# Shaping a helical minibinder against a Bacteroidota kinase

The target is a kinase from Bacteroidota, or possibly one domain of it: MVILVMGLPGSGKSYFARQLAALTGAEYINSDKVRRVMLEAATYSDKEKWMVYDEMLRMAVVAAGRDVVLDATFYTQALRMAFTRALEETGRVAFIEVVADEALIRERLRRPRRDSDANFEVYKEMKELWEPLSEPHLVLRSTNENIDSLLDQAMEYIHSEIYEQGTDR

The starting design is a 71-residue minibinder: GFTKKEKDDLQIEMMTISHILYALILEFIKAVSSGGSSSSSSRKKMEKIIKKIIEVLEEKAKLIIKVLLKN

Here is the predicted structure of the unmutated complex.
Amino acid sequence: MVILVMGLPGSGKSYFARQLAALTGAEYINSDKVRRVMLEAATYSDKEKWMVYDEMLRMAVVAAGRDVVLDATFYTQALRMAFTRALEETGRVAFIEVVADEALIRERLRRPRRDSDANFEVYKEMKELWEPLSEPHLVLRSTNENIDSLLDQAMEYIHSEIYEQGTDR
Amino acid sequence: GFTKKEKDDLQIEMMTISHILYALILEFIKAVSSGGSSSSSSRKKMEKIIKKIIEVLEEKAKLIIKVLLKN
Repeated sequence: MVILVMGLPGSGKSYFARQLAALTGAEYINSDKVRRVMLEAATYSDKEKWMVYDEMLRMAVVAAGRDVVLDATFYTQALRMAFTRALEETGRVAFIEVVADEALIRERLRRPRRDSDANFEVYKEMKELWEPLSEPHLVLRSTNENIDSLLDQAMEYIHSEIYEQGTDR
Repeated sequence: GFTKKEKDDLQIEMMTISHILYALILEFIKAVSSGGSSSSSSRKKMEKIIKKIIEVLEEKAKLIIKVLLKN
């Protein structure tokens, strides 16, 4: 199964996605890490953005037959459809959106781990570009204290996606 | 011409089609390589993959025509 974990900067998406991958034994593919490996000196152009999603999709295709967690914003309908179309023949694709209160996001983005160049201005830009999901999906609301609850909900959802869509009659 | 959004959407669509094609080619190679004993079910699977590849190539051609018709 391939799980697309999506959300705006500061939502807690990557912490959740990494924990989910560890819990399920899935391969974890993160857009920020892919960018660092592919791009010696990032210019953050639109071309670089598409190169990162291209490589993530290639990696997911190569991993066909294994469980995969993909961690990126996936902020447009076109991106989500691209991954669905390309991966649908290799297995099930499920969507999980991670959200958080804007006040919590602002606080998280105030103190960068250096590894986070994202600030609240980047969050606002991405929020303006964000297209609502139209496909069936799980929405998880991240707080600083609820990771175990989020993982429980995700595991129930994933099991439902595996068995209920495959049910006859 | 194209607006910035239209250019971005076209970029995504072109990249998507290329990856679908790549995925199908890898699936075909795996079917040929790991299907050690040839069988009619294995041959039919390979034929199905080839038909999908042709459909994806047709989709790519339509996208190219759409770009050429833009003035």

The site on the target is mostly helical. It mixes nonpolar side chains, including Trp50, Leu57, Val61, Ala78, Leu79 and Ala86, with the charges of Asp54, Arg58, Arg85, Glu89 and the loop residue Glu131.

All structures and binding outcomes here come from computation, with nothing measured. Each design is built from and compared with the best so far, called the incumbent.

## 1. H19L

Q: What does leucine do at position 19 in the binder's first helix?

A: H19L ranks lower. It replaces a polar ring with a nonpolar side chain, but neither this design nor the start can be placed reliably on the target, so contacts offer no explanation.

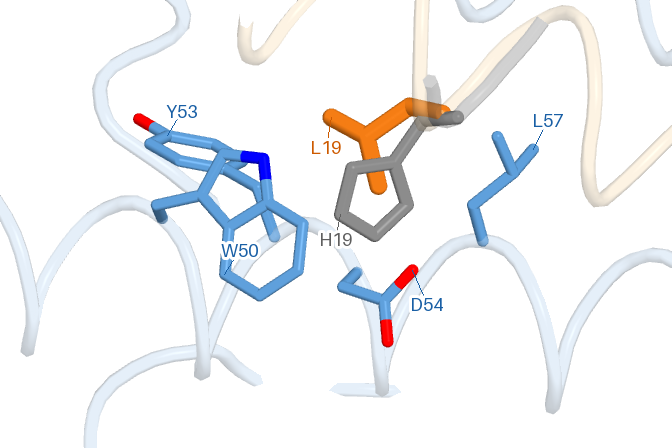
H19L near target Trp50, Asp54 and Leu57, with the old binder overlaid on the new pose (old side chain gray, new orange, target residues blue). Each close-up shows one of several predicted models, with close polar atoms joined by dashes; a bond that most other predictions lack is treated as absent in the text.

## 2. H19N and A23V

Q: How does asparagine fare there, alongside valine at 23?

A: Predicted binding is reduced with H19N and A23V. Position 19 stays polar while 23 gains bulk a turn away, and their effects cannot be separated.

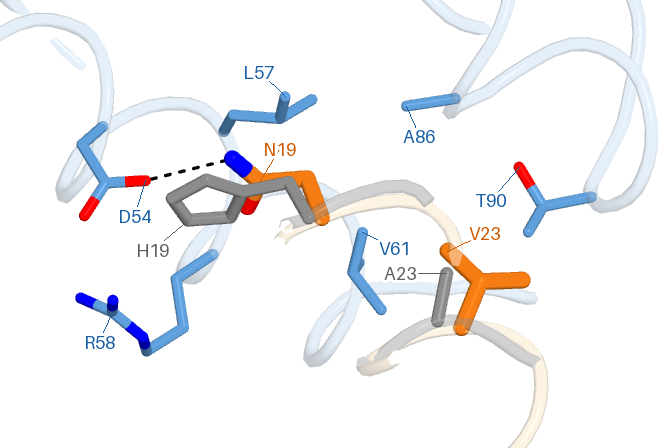
H19N and A23V with target Asp54, Leu57, Arg58, Val61 and Ala86.

## 3. H19E and Y22W

Q: What about an acid at 19 and a larger ring at 22?

A: H19E with Y22W underperforms in silico. The binder's placement is too uncertain to blame either the charge or the bulk.

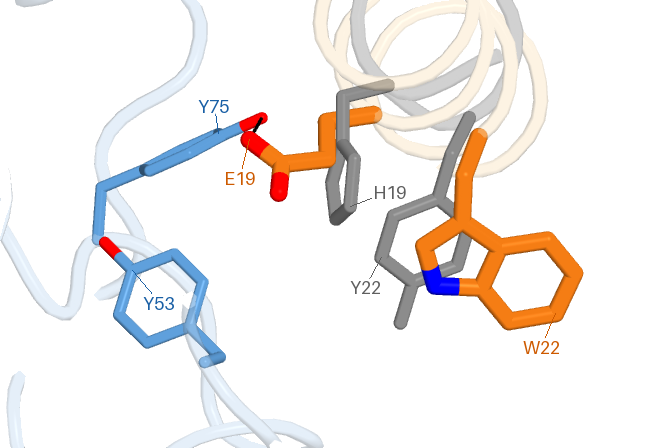
H19E and Y22W near target Tyr53 and Tyr75, with the old binder overlaid on the new pose.

## 4. K52Y

Q: Does tyrosine suit position 52 in the binder's second helix?

A: K52Y ranks lower. Losing the positive charge may matter, although there is no dependable model of the complex to confirm it.

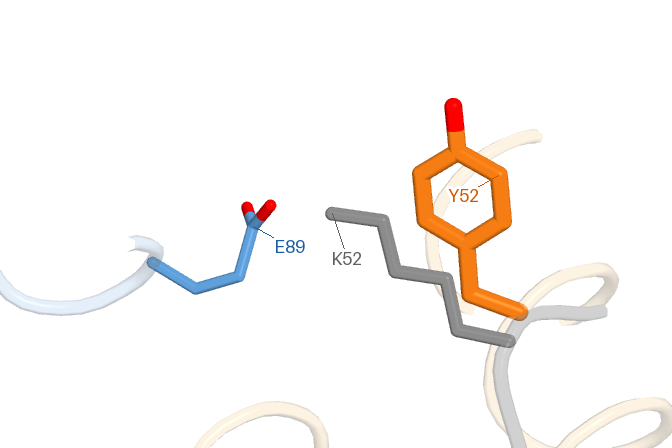
K52Y beside target Glu89.

## 5. I12V and K52R

Q: What follows from conservative substitutions at 12 and 52?

A: I12V and K52R leave predicted binding essentially unchanged. This design does settle on the target, with Val12 against target Trp50 and Ala78, and Arg52 in a salt bridge with target Glu89. Plausible contacts alone do not raise its rank, and the start remains the incumbent.

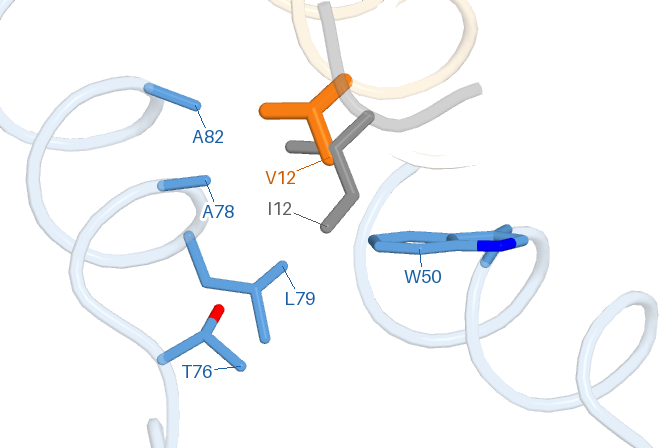
I12V among target Trp50, Ala78 and Leu79.

## 6. M15F and K52R

Q: And if that arginine comes with phenylalanine at 15?

A: M15F with K52R ranks about level with the incumbent and is not kept. The pair preserves nonpolar character at 15 and charge at 52, but the binding geometry is unresolved.

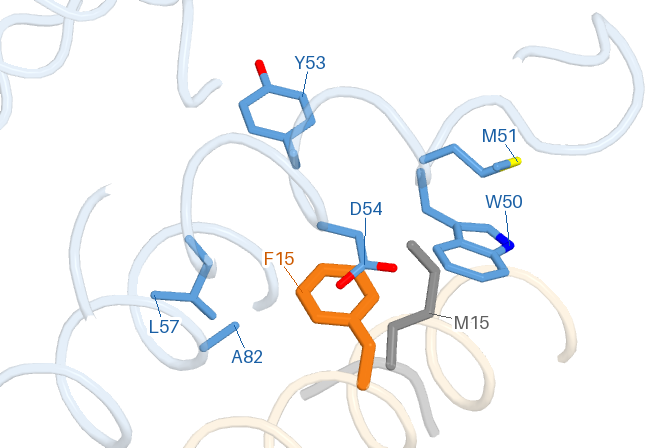
M15F near target Trp50, Tyr53, Asp54 and Leu57.

## 7. A23G and E59M

Q: How do glycine at 23 and methionine at 59 compare?

A: A23G with E59M reduces predicted binding. Glycine tends to loosen helices and methionine removes a charge. Either could contribute, but no trustworthy contacts are available.

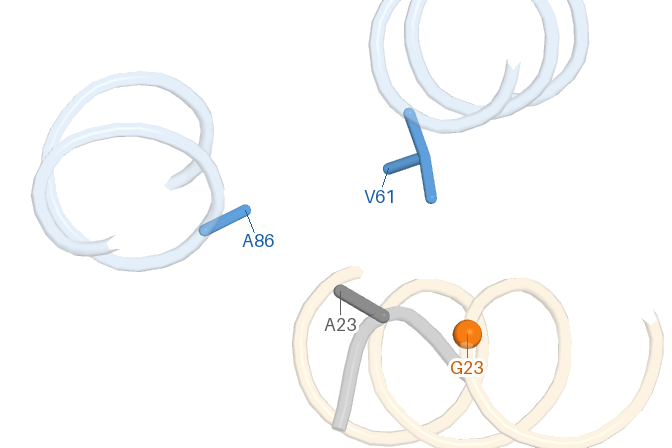
A23G with target Val61 and Ala86.

## 8. Q11E and H19F

Q: What happens with glutamate at 11 and phenylalanine at 19?

A: The Q11E and H19F design ranks lower, again without a settled placement. Every replacement of binder His19 so far has fallen short, though only leucine has been tested alone.

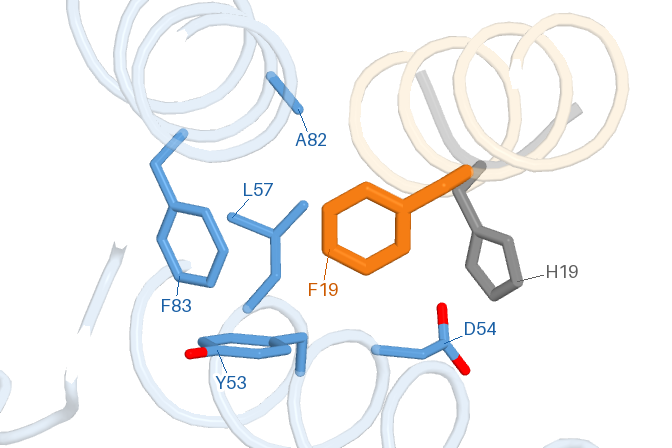
H19F near target Tyr53, Leu57 and Phe83, with the old binder overlaid on the new pose.

## 9. M15H and I20F

Q: Do rings suit positions 15 and 20?

A: M15H and I20F underperform in silico. One adds polarity and the other bulk, and the uncertain structures leave the cause open.

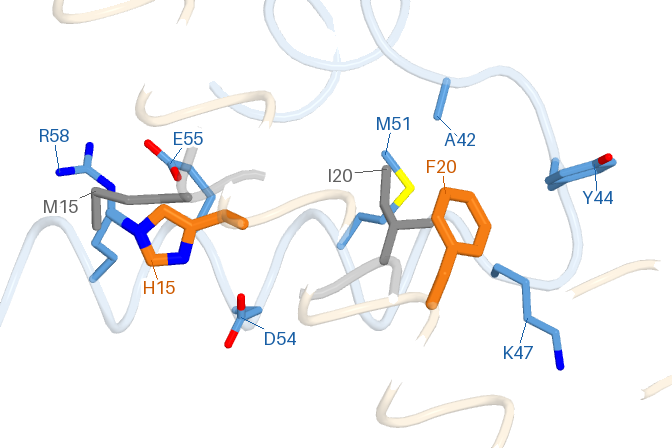
M15H and I20F near target Met51, Asp54 and Arg58, with the old binder overlaid on the new pose.

## 10. I64K

Q: What does a lysine late in the second helix do?

A: I64K ranks higher and becomes the incumbent. The binder now has a defined position on the target, yet its Lys64 makes no consistent contact there. The benefit is presumably indirect: replacing a nonpolar side chain with a charged one may discourage competing arrangements.

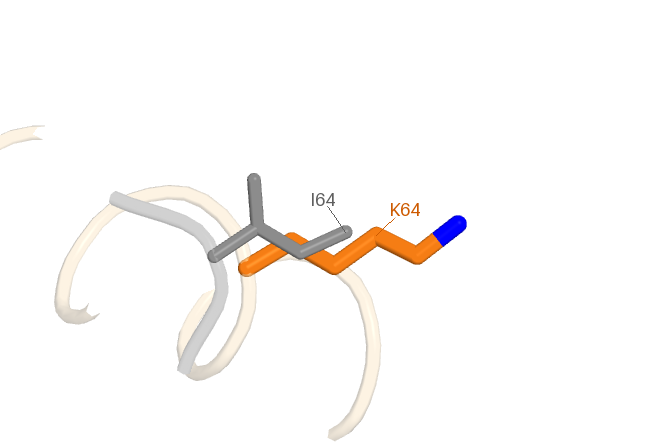
I64K, with no target residue close enough to draw.

## 11. Q11A and E59Y

Q: What is the effect of alanine at 11 and tyrosine at 59?

A: Predicted binding falls sharply with Q11A and E59Y. In the incumbent, Gln11 rests on target Trp50 and Glu59 forms a salt bridge with target Arg85. The new design has no reliable placement. Losing the charge pair is a plausible cause, but shortening residue 11 may also count.

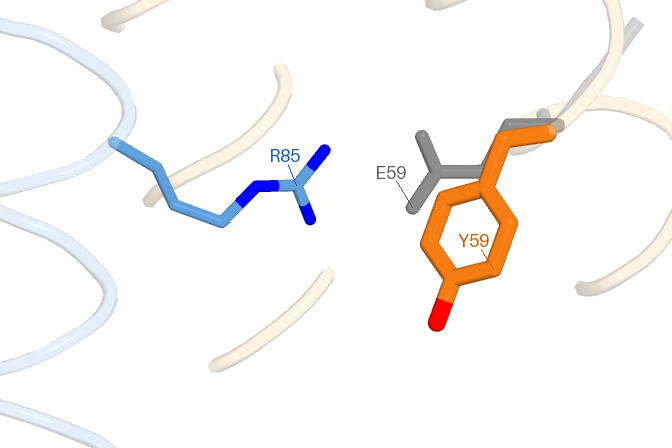
E59Y near target Arg85, with the variant overlaid on the earlier pose.

## 12. L24F and K52L

Q: How do phenylalanine at 24 and leucine at 52 fare?

A: L24F with K52L ranks far lower. The incumbent's Leu24 and Lys52 both lie against target Glu89, with the lysine forming a salt bridge. Leucine cannot supply that charge and phenylalanine may crowd the spot, either of which could explain why the placement becomes uncertain.

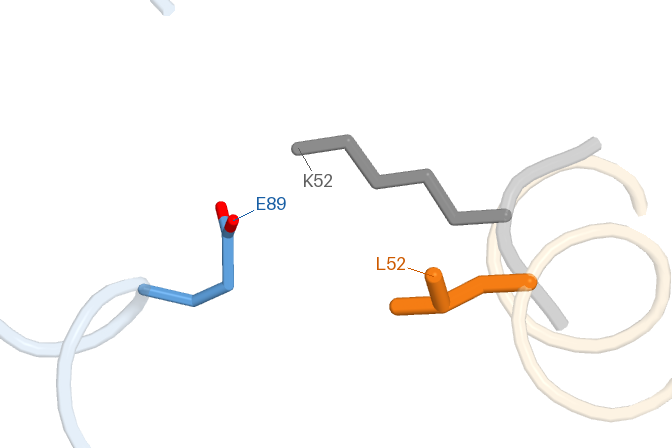
K52L beside target Glu89.

## 13. I20L and Y22L

Q: What if positions 20 and 22 both become leucine?

A: I20L and Y22L improve predicted binding, and both carry forward. Residue 20 keeps its contact with target Ala86 but leaves Arg85. Residue 22 stays on target Val61 and trades Val62 for Arg58, whose long carbon chain can accommodate a nonpolar neighbor.

Elsewhere, binder His19 moves its hydrogen bond from target Asp54 to the backbone of Arg58. Binder Lys48 and Ile49 reach target Glu89, while binder Ala23 leaves target Val61. This suggests a small shift of the whole interface, for which neither substitution can take sole credit.

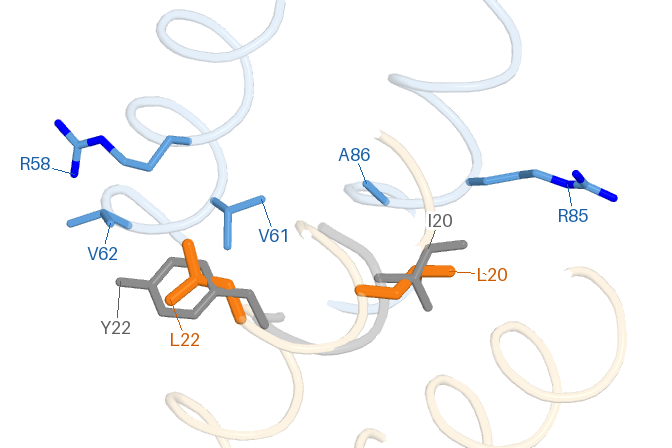
I20L and Y22L with target Arg58, Val61, Val62, Arg85 and Ala86.

## 14. Q11R and G35S

Q: What comes of arginine at 11 and serine in the binder's loop?

A: Q11R with G35S ranks lower. The incumbent's Gln11 lies against target Trp50, while its Gly35 has no lasting target contact. The new design cannot be placed with confidence, perhaps because of the added charge or a less flexible loop.

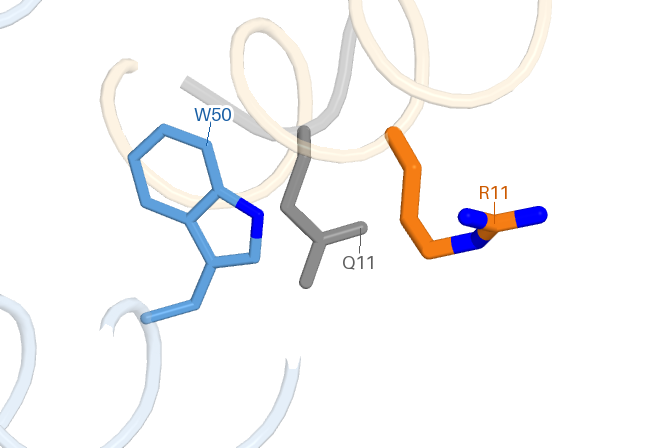
Q11R near target Trp50, with the variant overlaid on the earlier pose.

## 15. K7Y and E27K

Q: How does tyrosine at 7 combine with a charge reversal at 27?

A: K7Y with E27K outperforms the incumbent in silico and replaces it. Binder Glu27 only grazes target Thr90, whereas Lys27 forms a salt bridge with target Glu89. Position 7 has no steady target partner before or after, so the new charge pair is the likelier contributor, though it is not tested alone.

Binder Asp8 also gains a hydrogen bond to target Trp50, and binder Leu20 and Leu24 meet target Arg85 and Glu89, respectively. Binder Leu26 leaves target Val61, and binder Lys48 and Ile49 leave target Glu89.

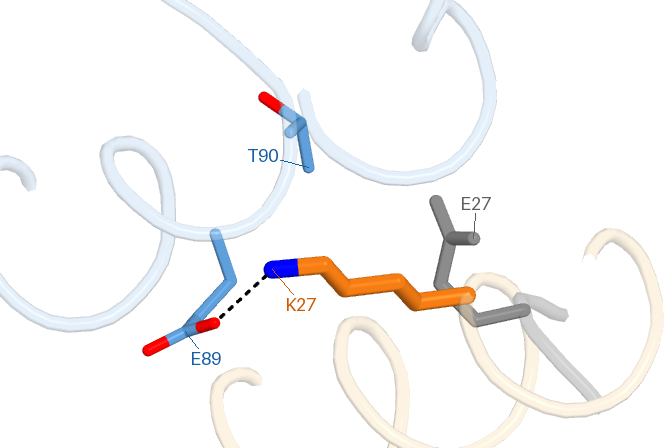
E27K with target Glu89 and Thr90.

## 16. T16G and H19L

Q: What does leucine at 19 do now, paired with glycine at 16?

A: T16G with H19L ranks higher, and both are kept. Binder Thr16 sits against target Ala82 and Arg85, whereas Gly16 only brushes target Leu57, Ala82 and Ala86. Leu19 gives up histidine's contact with target Asp54, including a backbone hydrogen bond, but stays on target Leu57 and Arg58.

Toward the binder's N-terminus, its Lys5 gains a salt bridge with target Glu131, and its Asp9 and Ile12 reach target Ala78 and Leu79, respectively. Its Asp8 loses the hydrogen bond to target Trp50.

H19L alone ranks lower in design 1, so context appears to matter. Glycine may let the helix settle in a way that suits leucine, the intervening substitutions may help, or T16G may supply the gain itself.

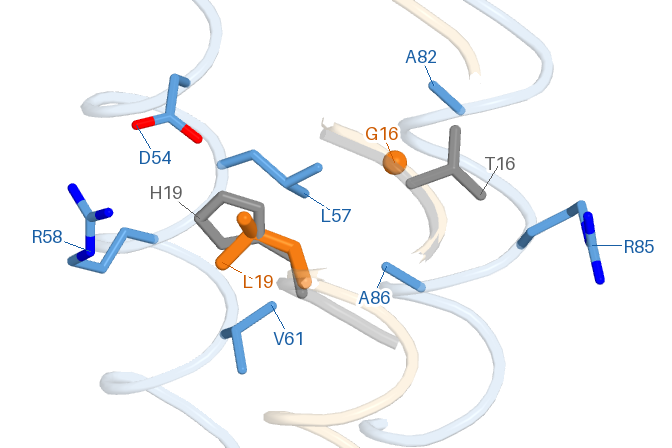
T16G and H19L with target Asp54, Leu57, Arg58, Ala82 and Arg85.

## 17. D8E and K51R

Q: Do charge-preserving substitutions at 8 and 51 matter?

A: Predicted binding is about the same with D8E and K51R, so the incumbent stays. Glu8 lacks the steady contact that Asp8 makes with target Trp50, suggesting that this contact is dispensable. Neither residue at 51 engages the target consistently.

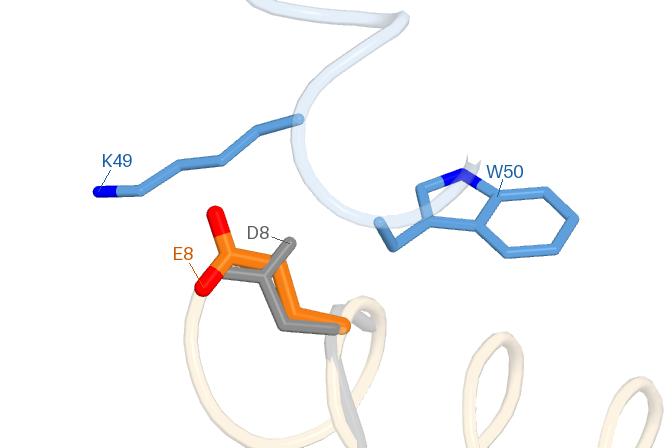
D8E near target Lys49 and Trp50.

## 18. D8E and Q11G

Q: What if glutamate at 8 comes with glycine at 11?

A: D8E with Q11G underperforms in silico. Here Glu8 keeps the contact with target Trp50, but Gly11 loses glutamine's light touch on that ring. Given the neutral result of design 17, glycine is the likelier cause, perhaps by weakening the helix.

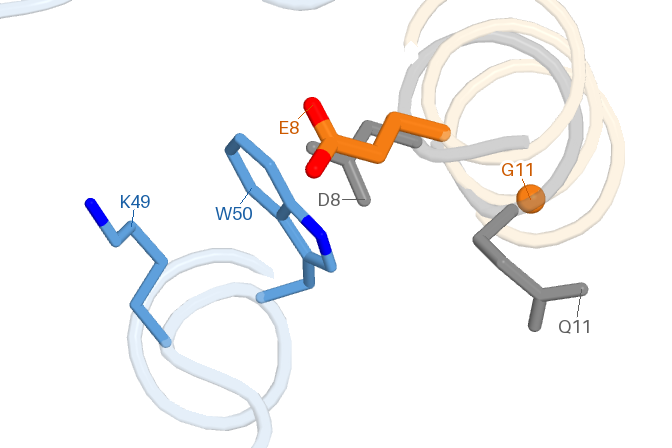
D8E and Q11G near target Lys49 and Trp50.

## What this target wants from a binder

The overall best is design 16, carrying K7Y, T16G, H19L, I20L, Y22L, E27K and I64K. It ranks far higher than the start, and its interface is predicted with confidence.

Its sequence is: GFTKKEYDDLQIEMMGISLLLLALILKFIKAVSSGGSSSSSSRKKMEKIIKKIIEVLEEKAKLKIKVLLKN

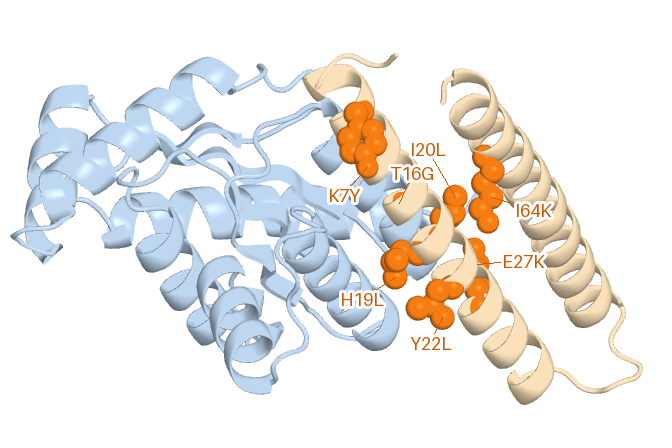
The final complex, with the target pale blue, the binder pale orange and side chains that differ from the start as orange spheres.

The predictions favor a largely nonpolar face on the first helix. Binder Ile12 covers target Trp50, Ala78 and Leu79, and binder Met15 meets target Tyr53 and Asp54. Leucines at 19, 20, 22 and 24, with alanine at 23, continue the strip across target Leu57, Val61, Ala86 and their charged neighbors. Glycine at 16 and leucine at 19 are supported only as a pair.

They also favor complementary charges around that face: lysines at 27 and 52 for target Glu89, glutamate at 59 for target Arg85, and lysine at 5 for target Glu131. Away from the interface, lysine is preferred to isoleucine at 64.

The changes to avoid are removing the charge at 52 or 59, replacing glutamine at 11, and adding aromatic bulk at 19, 20, 22 or 24. Most of these warnings rest on paired substitutions, so individual blame is uncertain, but every design carrying one has reduced predicted binding.